The target was leucine-responsive regulatory protein.

Target sequence: MSLNQVDRQILALIQKDASLSTAEIADKVGLSQSPCWRRISRLEQEGYIKGKVAILEPKKLGFDMLVYAHVRLSSHGRTQLAEFEELIQSYDEVTECYTMAGTMDFMLRIISKGIEGYEQFVRDKLLSLDYVQEVHSNVTMTCVKRSTSLPL

Starting nanobody, numbered sequentially along the chain: EVQLVESGGGLVKPGGSLRLSCAASGFTFRIDFMAWFRQAPGKEREFVSAISRGGSTLYADSVKGRFTISRDNAKNSLYLQMNSLRAEDTAVYYCAAIVWIGPLSYKKYWGQGTLVTVSS

Here is the predicted structure of the unmutated complex.
């Protein structure tokens, strides 16, 4: 099913404020409530809306260390990519993990409590793996922009 | 050329002791951590113990209380004193150097290994 202009308007509203009621969305896009509800339901069922979550403030919760780490595996470890990927799923400190094109195998977004928390994570969870050969840490300073919105 | 050379492996009876050494040479950056890993026949390589430049140690649960790691920063040498050896300690023991390559960034280098056999 293809998206029309009204569907795009609904998605644009929801991605900015998921707490909007069906009635509020309907009013903004020029629909009555029942047709709007059906469109939202279809967009959810078809997978255009993956879920809804609260966005927390990390610094107020003590998570003041955000690092983008690039990891290179040994040649042996590249045949065990699935094992590494599964381990990463279990690490709460890792909020994003991507396979990479180029000389590094993975990029990890790691959030921790202080520099000591990050150092402990790298030592205990990454360098302890025999097939991890290099870890290159890019420590962030100021978050200038972070957005979940797509440019619809 | 960076080299790690292990020595001190051999055959020992259960309950016996053995001391492993590893000499590191050719490193231009400081070695922040040195470690022992081991690989038993048919098994994956596993962590045994590590020691920081400042002397802080970490041990796998299976060796805690029986093995003692130490290092000599001036010689870039690593040691593992293994006491109360068991058959399950039979493995090739590998030295690893974890070298600082920038802030919070590390590269691991391996030795060739030394065989420890614990058998009656």
């Amino acid at each position: 099913m293809s998206l029309n202009q009204v569907d795009r308007q609904i998605l644009a509203l929801i991605q900015k404020d998921a707490s909007l009621s069906t009635a509020e969305i309907a009013d903004k896009v020029g629909l009555s409530q029942s047709p709007c509800w059906r469109r939202i339901s279809r967009l959810e069922q078809e997978g255009y809306i993956k879920g809804k979550v609260a966005i927390l403030e990390p610094k107020k919760l003590g998570f003041d260390m955000l690092v983008y780490a690039h990891v290179r595996l040994s040649s042996h470890g590249r045949t065990q990519l699935a094992e590494f990927e599964e381990l990463i799923q279990s690490y709460d400190e890792v909020t994003e993990c991507y396979t990479m094109a180029g000389t590094m195998d993975f990029m990890l977004r790691i959030i921790s409590k202080g520099i000591e928390g990050y150092e402990q994570f790298v030592r205990d969870k990454l360098l302890s793996l025999d097939y991890v050969q290099e870890v290159h840490s890019n420590v962030t300073m100021t978050c200038v922009k972070r957005s979940t919105s797509l440019p619809l | 050329e960076v080299q790690l050379v292990e020595s001190g492996g051999g055959l020992v009876k259960p309950g016996g002791s053995l001391r492993l050494s590893c000499a590191a040479s050719g490193f231009t950056f400081r070695i922040d951590f040195m470690a022992w890993f081991r690989q038993a026949p048919g098994k994956e390589r596993e962590f045994v113990s590590a020691i920081s430049r400042g002397g802080s140690t970490l041990y796998a649960d299976s060796v805690k209380g029986r093995f003692t790691i130490s290092r000599d920063n001036a010689k870039n040498s690593l040691y593992l004193q293994m006491n109360s050896l068991r058959a399950e300690d039979t493995a090739v023991y590998y030295c690893a150097a974890i070298v600082w390559i920038g802030p919070l960034s590390y590269k691991k280098y391996w030795g060739q290994g030394t065989l420890v056999t614990v058998s009656s």

All structures and binding effects described here were computed, and none was measured.

## Mutant 1: Tyr106 to threonine

The edit p.Tyr106Thr replaced a CDR3 tyrosine that rested against target Val122 and Leu127 and shared a backbone hydrogen bond with target Val135. The mutant scored far below the parent sequence and was dropped. No reliable bound arrangement emerged, probably because threonine was too small to cover that hydrophobic patch.

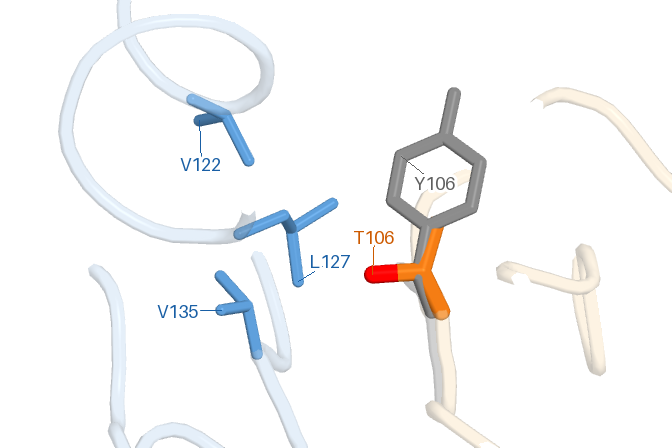
The edit p.Tyr106Thr, with the old side chain in gray, the new one in orange, and target Val122, Leu127 and Val135 in blue. In every panel, a dashed line is a polar contact in that particular model; some don't hold up in repeat predictions, and the text doesn't count them.

## Mutant 2: Tyr106 to glycine

With p.Tyr106Gly, the side chain touching target Val122 and Leu127 was removed altogether. By the model, this mutant was much less likely to bind, and it was discarded. Its position on the target was also uncertain, which again suggested a need for the ring's packing.

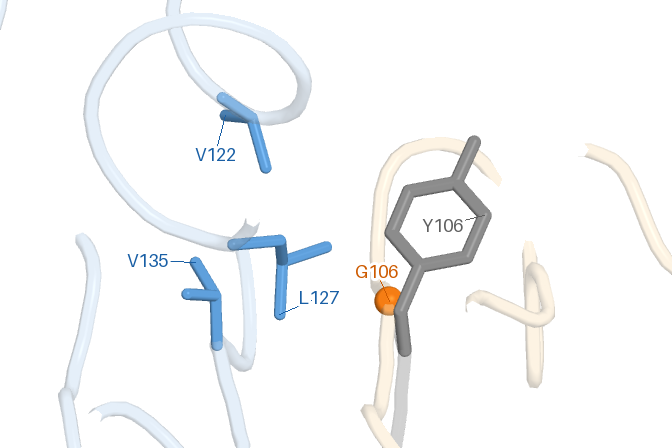
The edit p.Tyr106Gly beside target Val122, Leu127 and Val135.

## Mutant 3: Phe33 to histidine

In CDR1, p.Phe33His changed a ring lying against target Arg123. The mutant ranked higher and became the parent sequence. Histidine kept that contact, while binder Phe47 now reached target Ser128 and binder Leu58 reached target Asp124. The smaller, more polar ring may have let this face of the nanobody settle closer to the target helix.

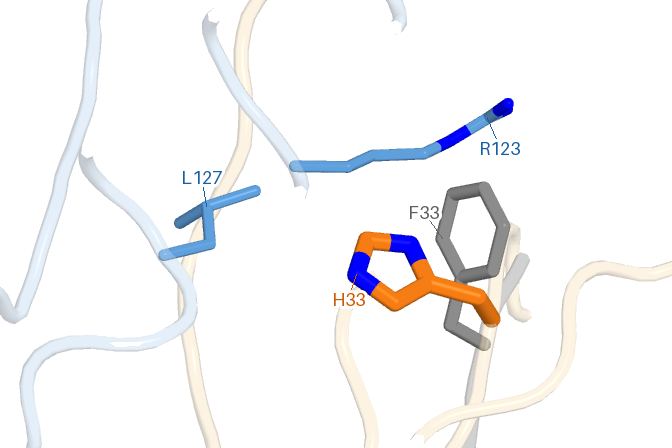
The edit p.Phe33His with target Arg123 and Leu127.

## Mutant 4: Ser105 to asparagine

Binder Ser105 touched target His136 and hydrogen-bonded to the backbone of target Ser137. With p.Ser105Asn, the nanobody was predicted to bind far more weakly, so serine stayed. Asparagine made the same contacts, which left the drop unexplained.

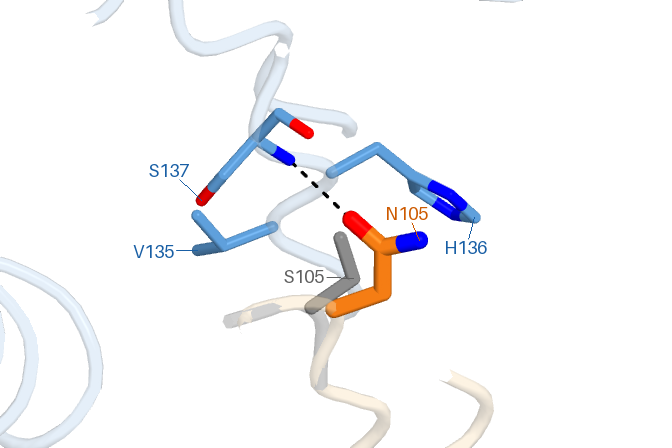
The edit p.Ser105Asn beside target Val135, His136 and Ser137.

## Mutant 5: Ile101 to arginine

The edit p.Ile101Arg placed a long, charged side chain where a CDR3 isoleucine had only grazed target His136. The mutant ranked far lower and was set aside. It could not be placed on the target with confidence. With so little direct contact to lose, the isoleucine may have mattered for the loop's shape.

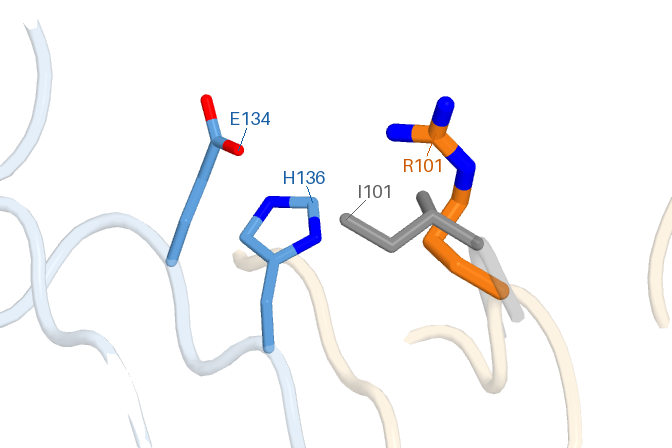
The edit p.Ile101Arg with target Glu134 and His136.

## Mutant 6: Leu104 to serine

Before p.Leu104Ser, the binder's leucine nestled against target Ile115, Tyr118 and Glu119, and its backbone hydrogen-bonded to target Ser137. The mutant was expected to be a weaker binder and was not kept. Serine retained the Tyr118 contact and the backbone bond, and both it and binder Tyr106 gained hydrogen bonds to Glu119. These apparently did not make up for the lost hydrophobic packing on Ile115.

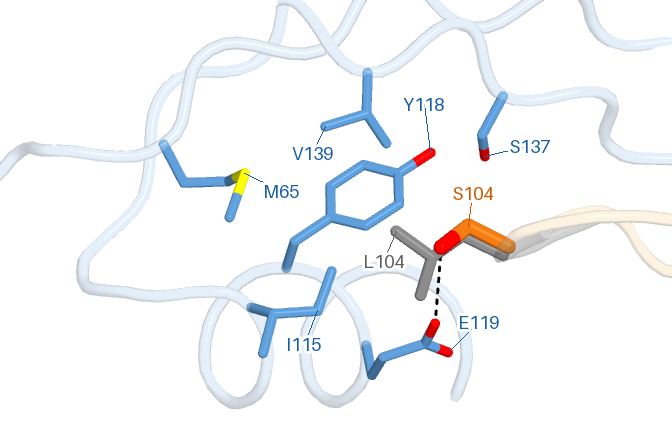
The edit p.Leu104Ser among target residues including Ile115, Tyr118, Glu119 and Ser137.

## Mutant 7: Asp32 to glutamine

The edit p.Asp32Gln neutralized a CDR1 residue that just brushed target Arg123. Predicted to bind more tightly, the mutant became the parent sequence, now carrying Gln32 and His33. Glutamine made no lasting target contact, and the only gain elsewhere put binder Lys107 near the like charge of target Arg72. The contacts did not account for the improvement.

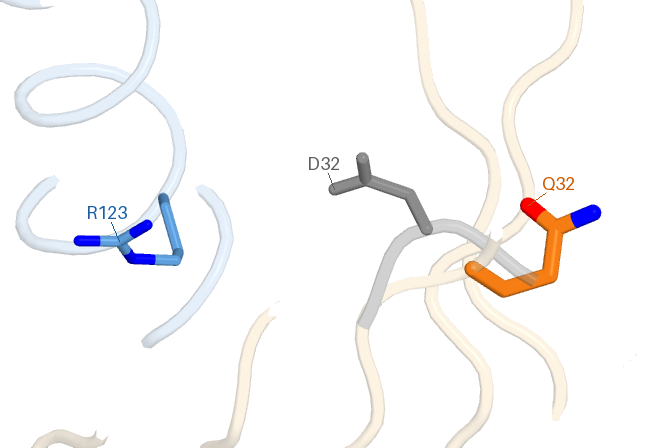
The edit p.Asp32Gln with target Arg123.

## Mutant 8: Lys107 to arginine

Binder Lys107 lay against target Glu134 and formed a salt bridge with it, close to target Arg72. After p.Lys107Arg, the mutant scored about level with the parent sequence, which was retained. Arginine reproduced all these interactions, suggesting that either positive side chain fitted here.

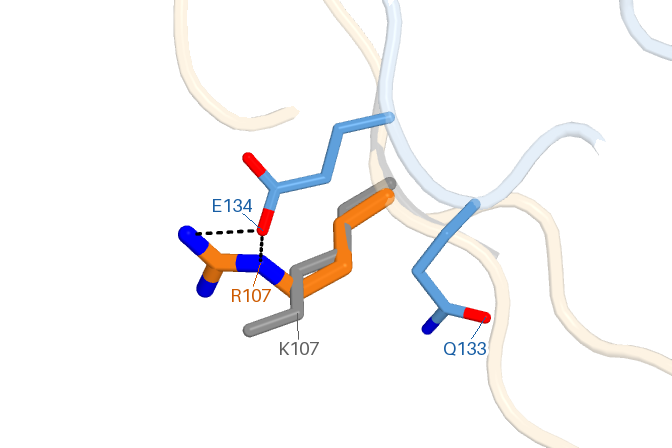
The edit p.Lys107Arg beside target Gln133 and Glu134.

## Mutant 9: Ile101 to methionine

The edit p.Ile101Met exchanged the isoleucine, by now resting on target His136, for a flexible, unbranched hydrophobic residue. The model made this mutant much less likely to bind, and it was dropped. Methionine found no stable contact, and binder Ser105 also lost its packing against His136. Together with the arginine result, this suggested that isoleucine's compact, branched shape helped hold the loop in place.

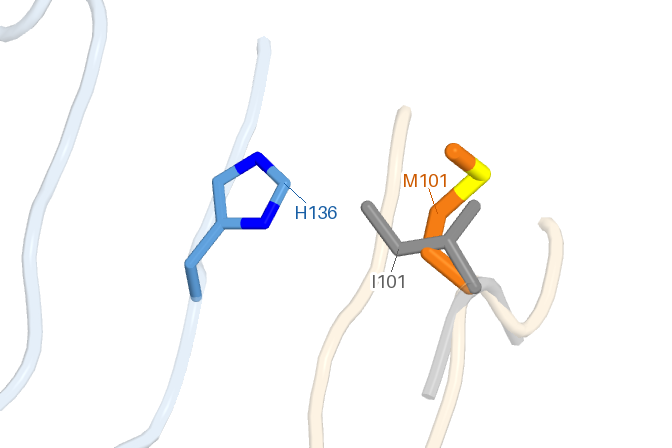
The edit p.Ile101Met with target His136.

## Mutant 10: Phe29 to glutamate

In CDR1, p.Phe29Glu put a charge in place of a ring that had no consistent contact with the target. The mutant scored below the parent sequence, so phenylalanine remained. Glutamate did not engage the target either, but binder Leu58 lost target Asp124 and binder Ile98 lost target Leu127. This phenylalanine usually points into a nanobody's core, so replacing it may have disturbed the binding face indirectly.

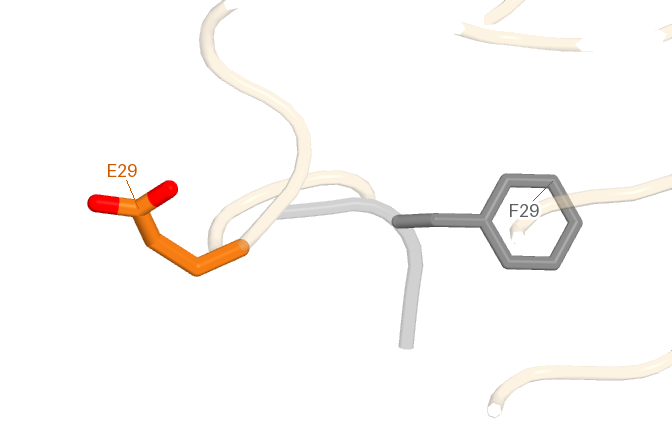
The edit p.Phe29Glu, with the old binder overlaid on the new pose and no target residue near enough to draw.

## Mutant 11: Ser105 to asparagine, with Gln32

The edit p.Ser105Asn recurred, again replacing a serine that contacted target His136 and the backbone of target Ser137. The mutant ranked lower and was not carried forward. Asparagine preserved both contacts, but the salt bridge from binder Lys107 to target Glu134 disappeared, perhaps because the larger residue shifted the loop.

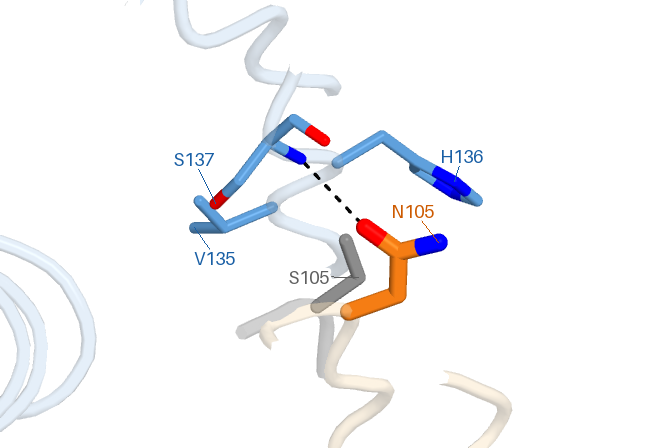
The edit p.Ser105Asn with target Val135, His136 and Ser137.

## Mutant 12: His33 to phenylalanine

The reversion p.His33Phe removed a histidine that had no persistent target contact in this parent sequence. A far weaker binder was expected, and His33 was kept. Phenylalanine touched target Arg123, but binder Phe37 and Phe47 both lost target Ser128, and binder Leu58 lost target Asp124. This roughly mirrored mutant 3, supporting the idea that histidine helped neighboring residues seat against the helix.

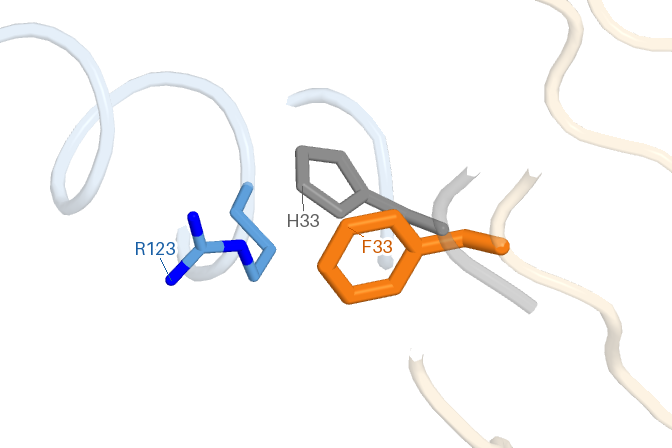
The edit p.His33Phe beside target Arg123.

## Mutant 13: Ser105 to tyrosine

With p.Ser105Tyr, an aromatic ring replaced the serine that met target His136 and the Ser137 backbone. The mutant scored far below the parent sequence and was discarded. The model found no dependable binding arrangement. As with asparagine, limited room beside the target strand was a plausible cause.

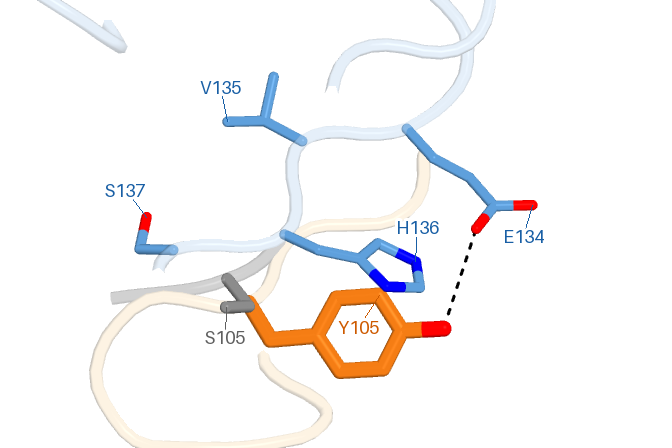
The edit p.Ser105Tyr with target Glu134, Val135, His136 and Ser137.

## Mutant 14: Ile98 to histidine

At the base of CDR3, p.Ile98His changed a residue that leaned on target Leu127. The mutant was predicted to bind more tightly and took over as the parent sequence. Histidine kept the packing and added a hydrogen bond to the Leu127 backbone, a likely source of the gain, since isoleucine's side chain cannot form one. Binder Phe37, Ser52 and Lys108 also gained packing against target Leu129, Arg123 and Gln133, respectively. Binder Lys107 lost its salt bridge to target Glu134 but no longer sat near target Arg72.

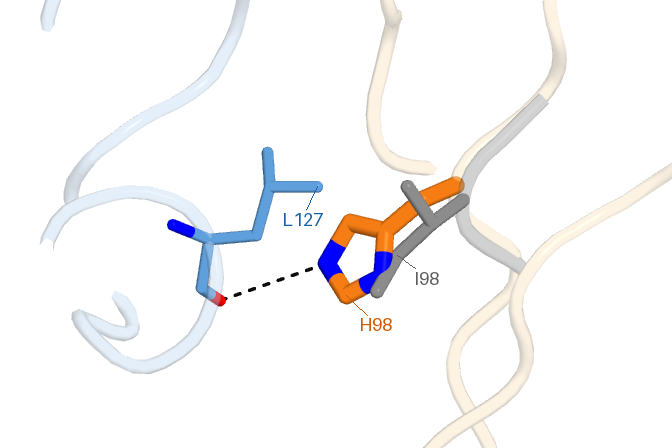
The edit p.Ile98His beside target Leu127.

## Mutant 15: Pro103 to phenylalanine

The edit p.Pro103Phe enlarged a CDR3 residue that only skimmed target Ser137. Predicted binding was essentially unchanged, and proline stayed. Phenylalanine reached target Val139, but the loss of proline's rigidity may have offset any benefit.

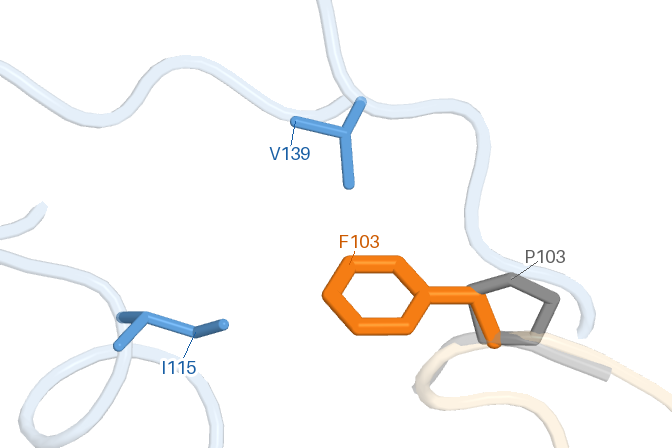
The edit p.Pro103Phe with target Ile115 and Val139.

## Mutant 16: Ser105 to asparagine, with His98

In the parent sequence carrying His98, p.Ser105Asn replaced a serine still touching target His136 and bonded to the Ser137 backbone. The mutant ranked far lower and was dropped. Asparagine again held those contacts, while binder Ile101 came away from His136. Crowding remained plausible, although no single lost contact explained all three asparagine results.

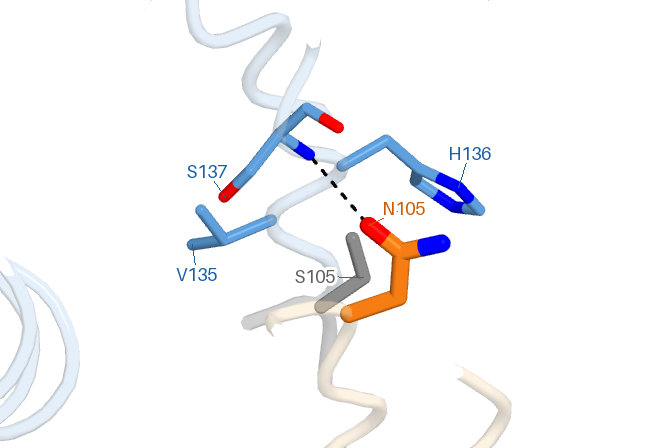
The edit p.Ser105Asn next to target Val135, His136 and Ser137.

## The resulting design and the target's preferences

The best design was mutant 14, carrying p.Asp32Gln/p.Phe33His/p.Ile98His. It ranked far higher than the starting nanobody, and its interface was predicted with confidence.

Its sequence: EVQLVESGGGLVKPGGSLRLSCAASGFTFRIQHMAWFRQAPGKEREFVSAISRGGSTLYADSVKGRFTISRDNAKNSLYLQMNSLRAEDTAVYYCAAHVWIGPLSYKKYWGQGTLVTVSS

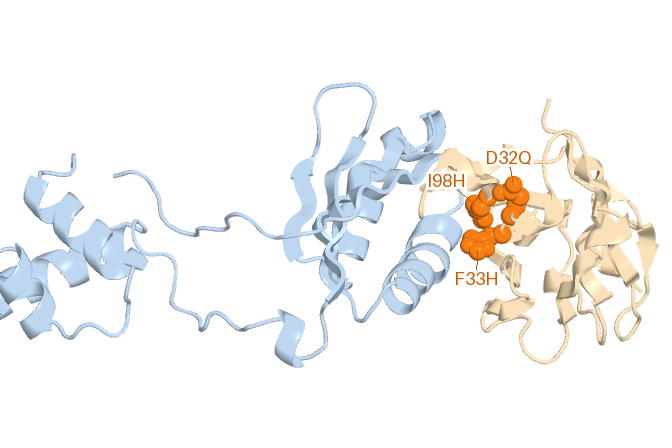
The whole final complex, with the target in pale blue, the binder in pale orange, and side chains that differ from the start as orange spheres.

The predictions favored a CDR3 running along the target strand from Gln133 to Ser137, held by backbone hydrogen bonds from binder Leu104, Tyr106 and Lys108. Within that loop, they preferred large hydrophobic surfaces at Leu104 and Tyr106, covering target Ile115, Tyr118, Val122 and Leu127. Beside target His136, they preferred small Ser105 and branched Ile101. Binder position 107 accepted lysine or arginine, and position 103 proline or phenylalanine.

Around the loop, histidine was favored at binder positions 33 and 98, where it could both pack and hydrogen-bond. In the final model, His33 lay against target Arg123 and bonded to target Glu119, while His98 engaged target Leu127. Glutamine was preferred to aspartate at binder position 32, for unclear reasons. The nanobody's framework residues Phe37, Arg45, Phe47 and Trp110 covered target Ser128 to Asp130, though they were never varied.

The predictions argued against shrinking binder residue 104 or 106, enlarging 105, putting a long flexible side chain at 101, introducing glutamate at 29, or restoring phenylalanine at 33. They favored new hydrogen bonds where the existing packing survived, as at His98, over those gained at its expense, as at Ser104.